# Side-chain swaps in an antibody Fv against a RelE/ParE family toxin

The target is a Type II toxin-antitoxin system RelE/ParE family toxin from Bacteroides.

Target sequence: MARLKIVWTETATIVLRRILTFYRVRNGNSKYSRSIYTMINDVLKLVAKYPYIYKATSVPNIRVFHCDYFKVYYRVLEEYILVEAIFDTRQDPDKAPF

Starting Fv, numbered sequentially along each chain: VH: QVQLQESGPGLVKPSETLSLTCTVSGFSSSHYYDHWVRQAPGKGLEWLGVIDKKGDTDYNTPFTSRLTISVDTSKNQFSLKLSSVTAADTAVYYCARFDKDSRYHWGQGTLVTVSS VL: EIVLTQSPDFQSVTPKEKVTITCRASQSVVGVIHWYQQKPDQSPKLLIKHTSDLASGIPSRFSGSGSGTDFTLTINSLEAEDAATYYCQQISVTTVTFGQGTKLEIK

Co-folded model of the target and the binder:
Amino acid sequence: MARLKIVWTETATIVLRRILTFYRVRNGNSKYSRSIYTMINDVLKLVAKYPYIYKATSVPNIRVFHCDYFKVYYRVLEEYILVEAIFDTRQDPDKAPF
Amino acid sequence: QVQLQESGPGLVKPSETLSLTCTVSGFSSSHYYDHWVRQAPGKGLEWLGVIDKKGDTDYNTPFTSRLTISVDTSKNQFSLKLSSVTAADTAVYYCARFDKDSRYHWGQGTLVTVSS
Amino acid sequence: EIVLTQSPDFQSVTPKEKVTITCRASQSVVGVIHWYQQKPDQSPKLLIKHTSDLASGIPSRFSGSGSGTDFTLTINSLEAEDAATYYCQQISVTTVTFGQGTKLEIK
Repeated sequence: MARLKIVWTETATIVLRRILTFYRVRNGNSKYSRSIYTMINDVLKLVAKYPYIYKATSVPNIRVFHCDYFKVYYRVLEEYILVEAIFDTRQDPDKAPF
Repeated sequence: QVQLQESGPGLVKPSETLSLTCTVSGFSSSHYYDHWVRQAPGKGLEWLGVIDKKGDTDYNTPFTSRLTISVDTSKNQFSLKLSSVTAADTAVYYCARFDKDSRYHWGQGTLVTVSS
Repeated sequence: EIVLTQSPDFQSVTPKEKVTITCRASQSVVGVIHWYQQKPDQSPKLLIKHTSDLASGIPSRFSGSGSGTDFTLTINSLEAEDAATYYCQQISVTTVTFGQGTKLEIK
């Protein structure tokens, strides 16, 4: 089955690395960071096959899914999926990117 | 209005190949995936497989050796072939198109009976 | 493979009462759960998408909830037309799975 390529923005990449580093340092191990990383990538494998499986946002072609406390926003393009942003839902909802 | 219609023989002999075609009309999006689902009399829904418009497939594990799904995008059709059928393959066969809004558009179903 | 197990298999229900149908997954569902209604000799009809979102044209007495391995469909005030078989469905990377079904009859 054909799957779209997953591409990450620089911003989303930096935010993800920040999240993973924070929990690795706070917890003194990589267990939670690895589980979040795995969960996000498992969902993105599904998105690559079914780009429109998750909820739409008010912005055209932007869709969103949840992994634990994080919202992951992605854009569906002709040949690839662009991961646009990651938002920690425990932060101020007015700071959400979409 | 989106419509899917199954067509093919309603009776198939054991050991032969079950062959069905689904014709899609009224669908305008370029983003979709085509599925086959079946339902034995009095039983639940059983997913068989999916094909995209490029012809790439995924099959339900029990059917990988017997099932072929194919597509003809120029005719807006997709097809099912299930080889070496037995009485256990008697079912109503549904075609369905999964759209970009996470909605299946179902055909009405066609009963296929496997009998001598 | 993910197995979806529904409960109950069958229930006879009085009109206007609340009905709850459960769907339990054999492992955590990364995708989404959809709920379908199927009446005799008809194709399935989408009720709930994305676990909790009512499909277009579906009455508000239907609702869905859940996460992880445990999902529910609720009919808050059952009507006679709700007599049908109900299926949960999950979509994963390689497979689509349906629950075995729950048949509701009206007393």

All structures and binding effects described here are computed, not measured.

## Step 1: VH H31D + VL V30P

With VH H31D + VL V30P, predicted affinity is about the same, so the starting design stays. The aspartate rests against target Y52 as the histidine did. The proline keeps the valine's contact with target V43 and its hydrogen bond to target Y54. That bond uses the binder's backbone, which may be why it survives a new side chain.

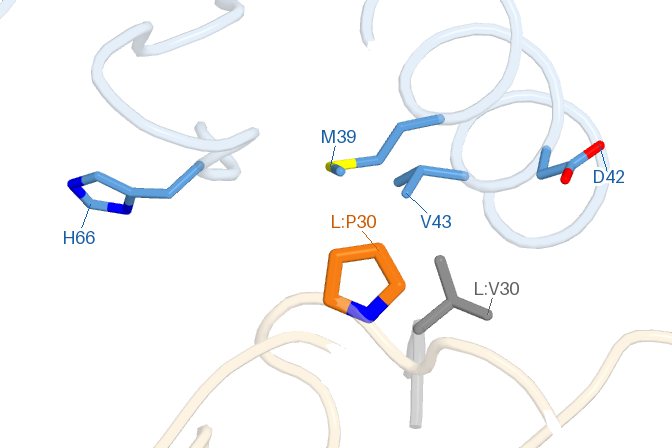
VL V30P, with the old side chain in gray, the new one in orange, and target M39, D42, V43 and H66 in blue. Here and below, any dashes link polar atoms that lie close in one sampled model; the text goes by what most predictions agree on, which may be fewer bonds.

## Step 2: VH D56F

VH D56F makes little difference to predicted affinity and is set aside. The aspartate lies against target M1 and hydrogen-bonds to the backbone of target A2. Phenylalanine gives up that bond but touches both residues, perhaps an even trade.

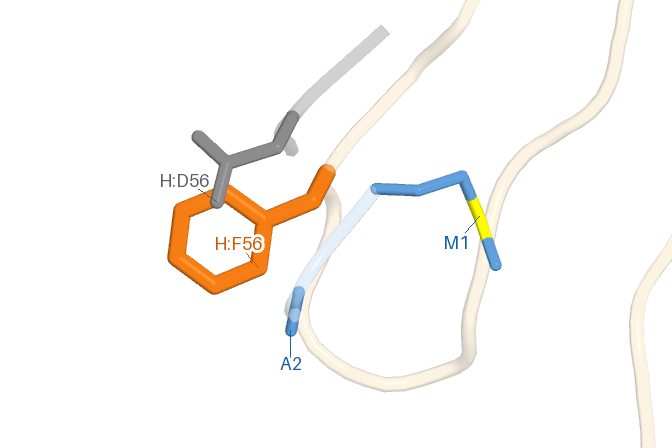
VH D56F beside target M1 and A2.

## Step 3: VL V30I

Swapping in VL V30I leaves predicted affinity essentially unchanged, and the starting design remains the best so far. The larger side chain meets target D42 instead of V43, while the backbone bond to target Y54 persists. Extra bulk seems to move the contact without improving it.

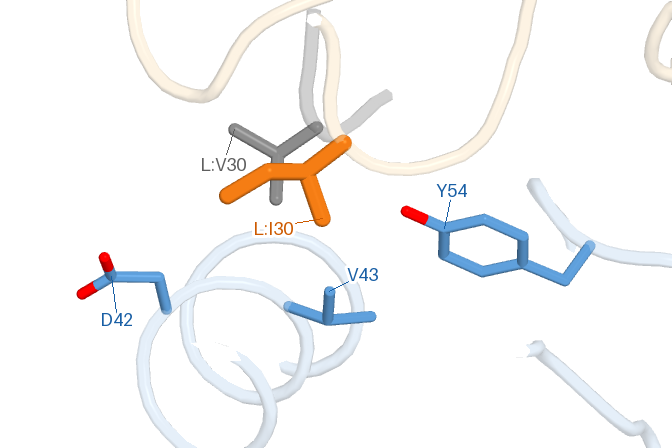
VL V30I with target D42, V43 and Y54.

## Step 4: VH Y33H

VH Y33H gives a better predicted binder and becomes the best design so far. Histidine keeps the tyrosine's contacts with target M1 and Y50 but loses its hydrogen bond to the backbone of target K49. Nearby, VH H31 gains a hydrogen bond to target Y52 and VH D58 gains one to the backbone of target M1, while VH D56 loses its bond to target A2.

The smaller ring may let the neighboring loops settle more comfortably. However, the same new bonds appear in step 2 without benefit, so they are not a full explanation.

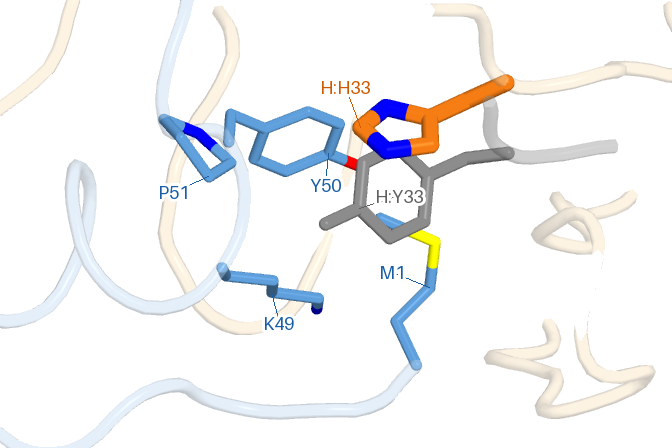
VH Y33H among target M1, K49, Y50 and P51.

## Step 5: VH H31F + VL G31S

Predicted affinity is higher with VH H31F + VL G31S, and both swaps are carried forward. Phenylalanine cannot make the histidine's hydrogen bond to target Y52, but it covers target P51 as well as Y52. Proline and tyrosine rings are both good partners for an aromatic face. VL S31, like the glycine, only grazes target L46 and Y54. The contacts point toward the phenylalanine, though neither swap is tested alone.

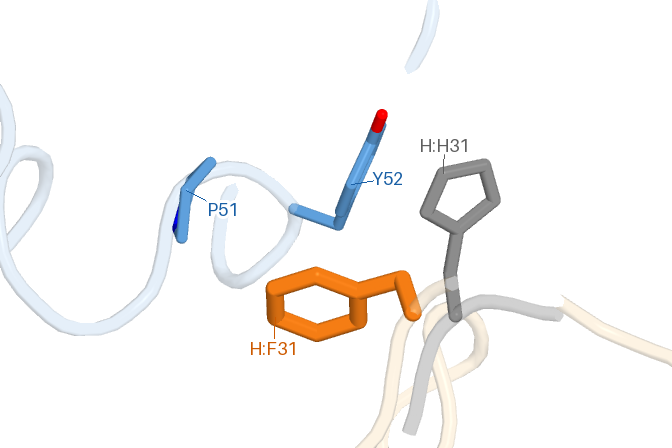
VH H31F next to target P51 and Y52.

## Step 6: VH D52N + VH D56K

The pair VH D52N + VH D56K yields a far poorer predicted binder and is dropped. In the best design so far, VH D52 hydrogen-bonds to the backbone of target A2, and VH D56 also touches A2. Both replacements keep only target M1. Elsewhere, VH F98 loses target I53 and VL V93 no longer rests against target K49.

Removing two negative charges and adding a positive one plausibly suits the target's amino terminus poorly. Since VH D56 is replaceable in step 2, losing that charge alone is an unlikely cause.

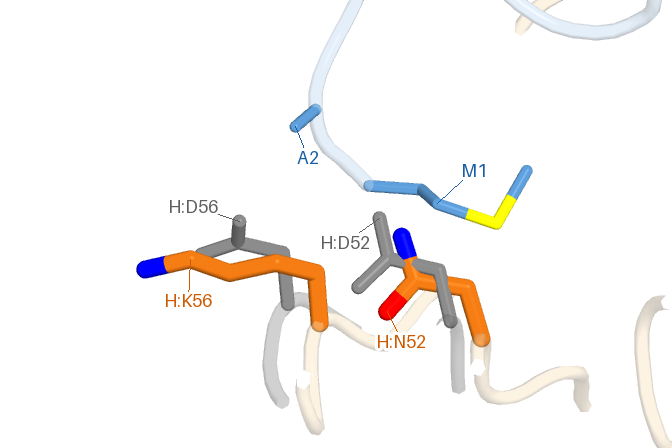
VH D52N + VH D56K near target M1 and A2.

## Step 7: VH F31L + VH K100Y

After VH F31L + VH K100Y, predicted affinity is lower, so neither is kept. Leucine reaches target Y52 but misses P51. The tyrosine stays against target Y52, as the lysine did, and its backbone adds a hydrogen bond to target R63. Contacts with target A2, I53 and K49 fall away elsewhere. The new bond apparently fails to offset the lost packing, and either swap could be responsible.

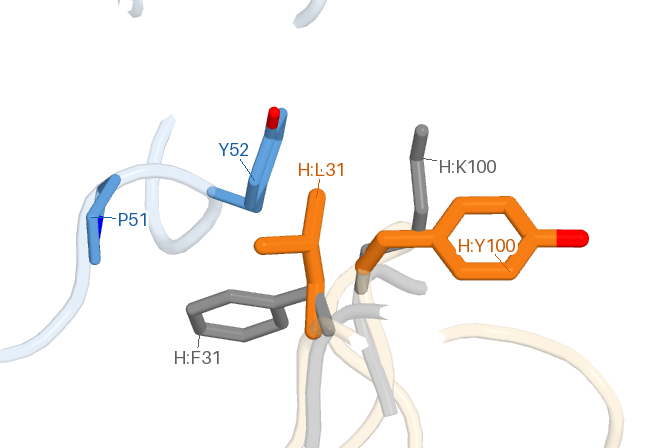
VH F31L + VH K100Y with target P51 and Y52.

## Step 8: VH K100W + VL V93E

VH K100W + VL V93E lowers predicted affinity sharply and is discarded. Tryptophan simply takes over the lysine's contact with target Y52. The glutamate forms a salt bridge with target R3 and retains target K45 and K49, but loses the valine's contact with target L46. An exposed salt bridge often repays little of the cost of losing nonpolar packing, although the bulky tryptophan may also contribute.

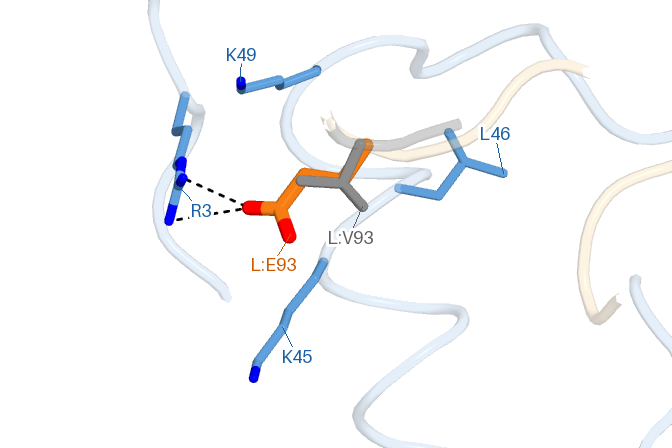
VL V93E among target R3, K45, L46 and K49.

## Step 9: VL I91V + VL S92R

A much poorer predicted binder results from VL I91V + VL S92R, and the best design so far stands. Valine still meets target Y50 and I53. The serine skims target L46 and Y50, whereas arginine skims only L46. These small contact changes do not explain so large a drop.

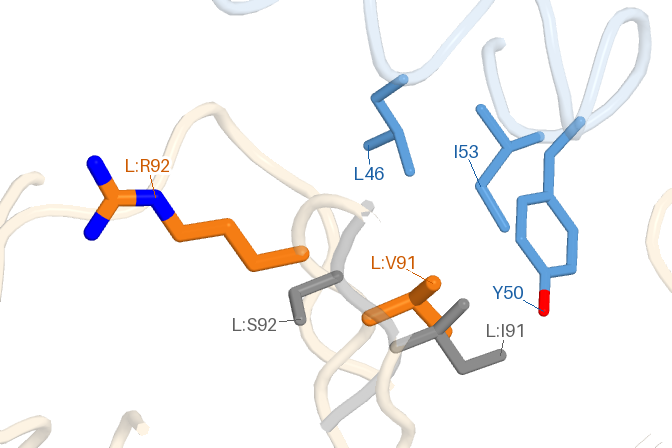
VL I91V + VL S92R beside target L46, Y50 and I53.

## Step 10: VH D56S + VL V32L

Predicted affinity holds roughly steady with VH D56S + VL V32L, which is not adopted. Serine keeps the aspartate's contacts with target M1 and A2 and adds hydrogen bonds to their backbones. Leucine retains target Y54 but loses the valine's contact with target I53. A gain and a loss may cancel, or both may be minor.

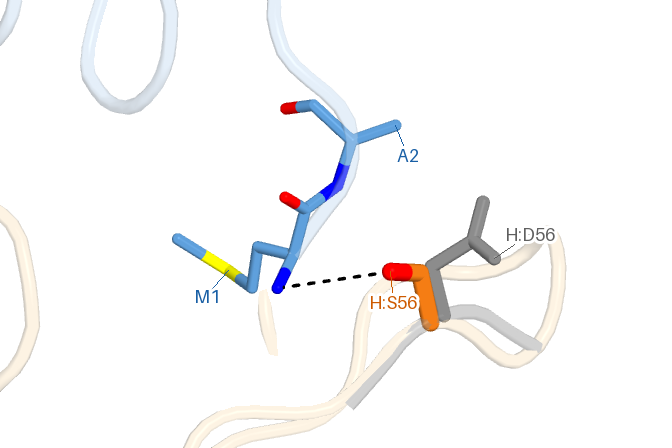
VH D56S alongside target M1 and A2.

## Step 11: VH V50I + VH F98G

With VH V50I + VH F98G, predicted affinity is far lower, and the pair is rejected. Beforehand, VH V50 sits against target M1 and VH F98 against target Y50 and I53. The variant cannot be placed reliably on the target, so its contacts are unknown. Glycine could leave a cavity and loosen CDR-H3, or isoleucine could crowd target M1.

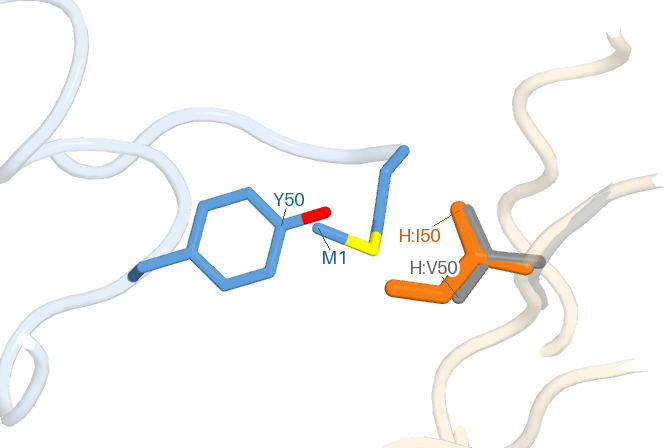
VH V50I, laid onto the earlier design's pose, with target M1 and Y50.

## Step 12: VL V93P

VL V93P is neither a better nor a poorer predicted binder, so valine stays. Proline no longer leans on target K49, but it preserves the backbone hydrogen bond to that residue and the contacts with target K45 and L46. A compact nonpolar side chain appears sufficient here.

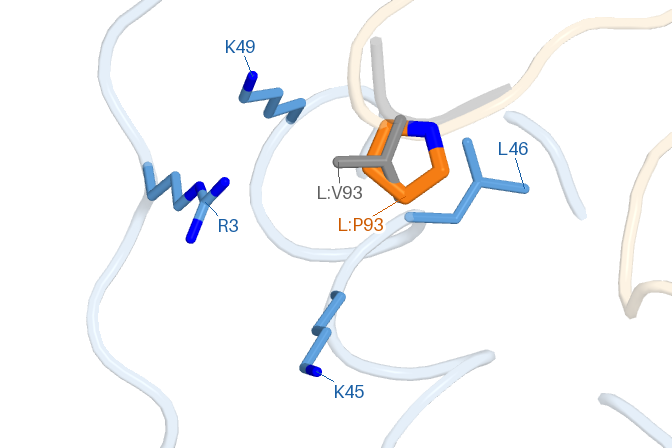
VL V93P with target R3, K45, L46 and K49.

## Step 13: VL S31L + VL H34L

VL S31L + VL H34L has higher predicted affinity and becomes the best design so far. VL S31 brushes target L46 and Y54, and its replacement brushes only L46. VL H34 has a marginal contact with target I53, while VL L34 makes no lasting one. Elsewhere, VH D56 loses target A2 and VH F98 loses target Y50.

The contacts do not account for the gain. One possibility is that the leucines alter packing within the antibody and so help position its loops.

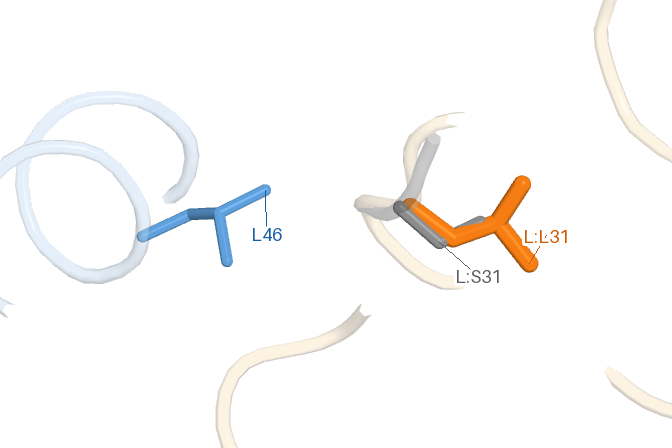
VL S31L near target L46.

## Step 14: VH F31G + VH H33Y

The design carrying VH F31G + VH H33Y is a poorer predicted binder and is not retained. Glycine loses the phenylalanine's contact with target P51 and hardly reaches Y52. The restored tyrosine spreads over target M1, Y50, P51 and Y52, and some packing appears elsewhere, but VH D52 loses its bond to the backbone of target A2. The outcome agrees with steps 4 and 5 and suggests that touching more residues need not mean fitting better.

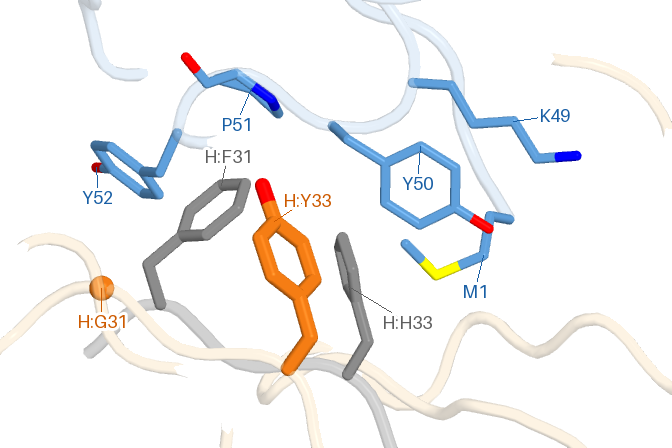
VH F31G + VH H33Y among target M1, K49, Y50, P51 and Y52.

## Step 15: VL S92L + VL V93Q

Predicted affinity is much lower for VL S92L + VL V93Q, so both are left behind. The leucine, like the serine, makes only glancing contact. Glutamine loses the valine's packing with target K45 and L46 and the backbone bond to target K49, and merely skirts target D42, L46 and Y50. Losing a backbone bond suggests that CDR-L3 shifts, which either swap might cause.

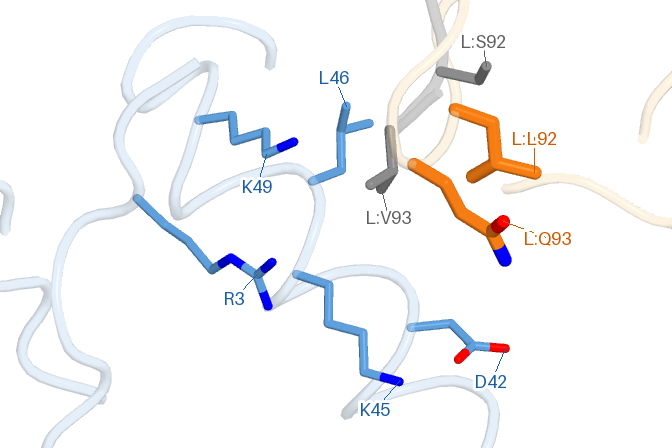
VL S92L + VL V93Q with target R3, D42, K45, L46 and K49.

## The final design: VH H31F + VH Y33H + VL G31L + VL H34L

The best design overall comes from step 13 and includes the swaps kept at steps 4 and 5, with VL position 31 passing from glycine through serine to leucine. It is a far better predicted binder than the start, and its interface is modelled with confidence.

Final sequences: VH: QVQLQESGPGLVKPSETLSLTCTVSGFSSSFYHDHWVRQAPGKGLEWLGVIDKKGDTDYNTPFTSRLTISVDTSKNQFSLKLSSVTAADTAVYYCARFDKDSRYHWGQGTLVTVSS VL: EIVLTQSPDFQSVTPKEKVTITCRASQSVVLVILWYQQKPDQSPKLLIKHTSDLASGIPSRFSGSGSGTDFTLTINSLEAEDAATYYCQQISVTTVTFGQGTKLEIK

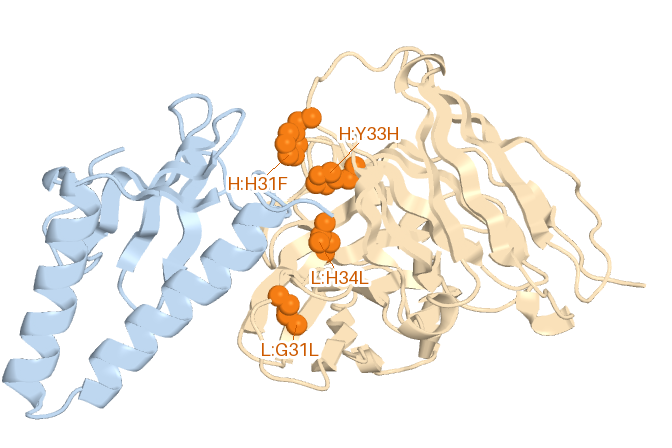
The final complex, with the target in pale blue, the binder in pale orange and the side chains that differ from the start as orange spheres.

## What this target wants from a binder

Around the target loop from Y50 to K55, the predictions favor rings and nonpolar side chains. Histidine is preferred to tyrosine at VH 33, the only gain traced to a single swap. The best design also places VH F31 over target P51 and Y52, VH F98 against target I53 and VL I91 against target Y50, while VL D53 pairs with target K55. Leucines at VL 31 and 34 are favored together despite little direct contact.

At the target's amino terminus, the predictions favor keeping the acidic patch that includes VH D52 and the untested VH D58, which also forms a salt bridge with target K49. Against the target helix at K45 and L46, they favor valine or proline at VL 93, with its backbone bond to target K49 intact. VL 30 accepts proline or isoleucine, and VH 56 accepts phenylalanine or serine.

The warnings all come from paired swaps, so individual blame is uncertain. The predictions disfavor designs that make CDR-H2 more positive, put leucine or glycine at VH 31 or glycine at VH 98, replace VH K100 with a large aromatic, enlarge VL S92, or place a long polar side chain at VL 93.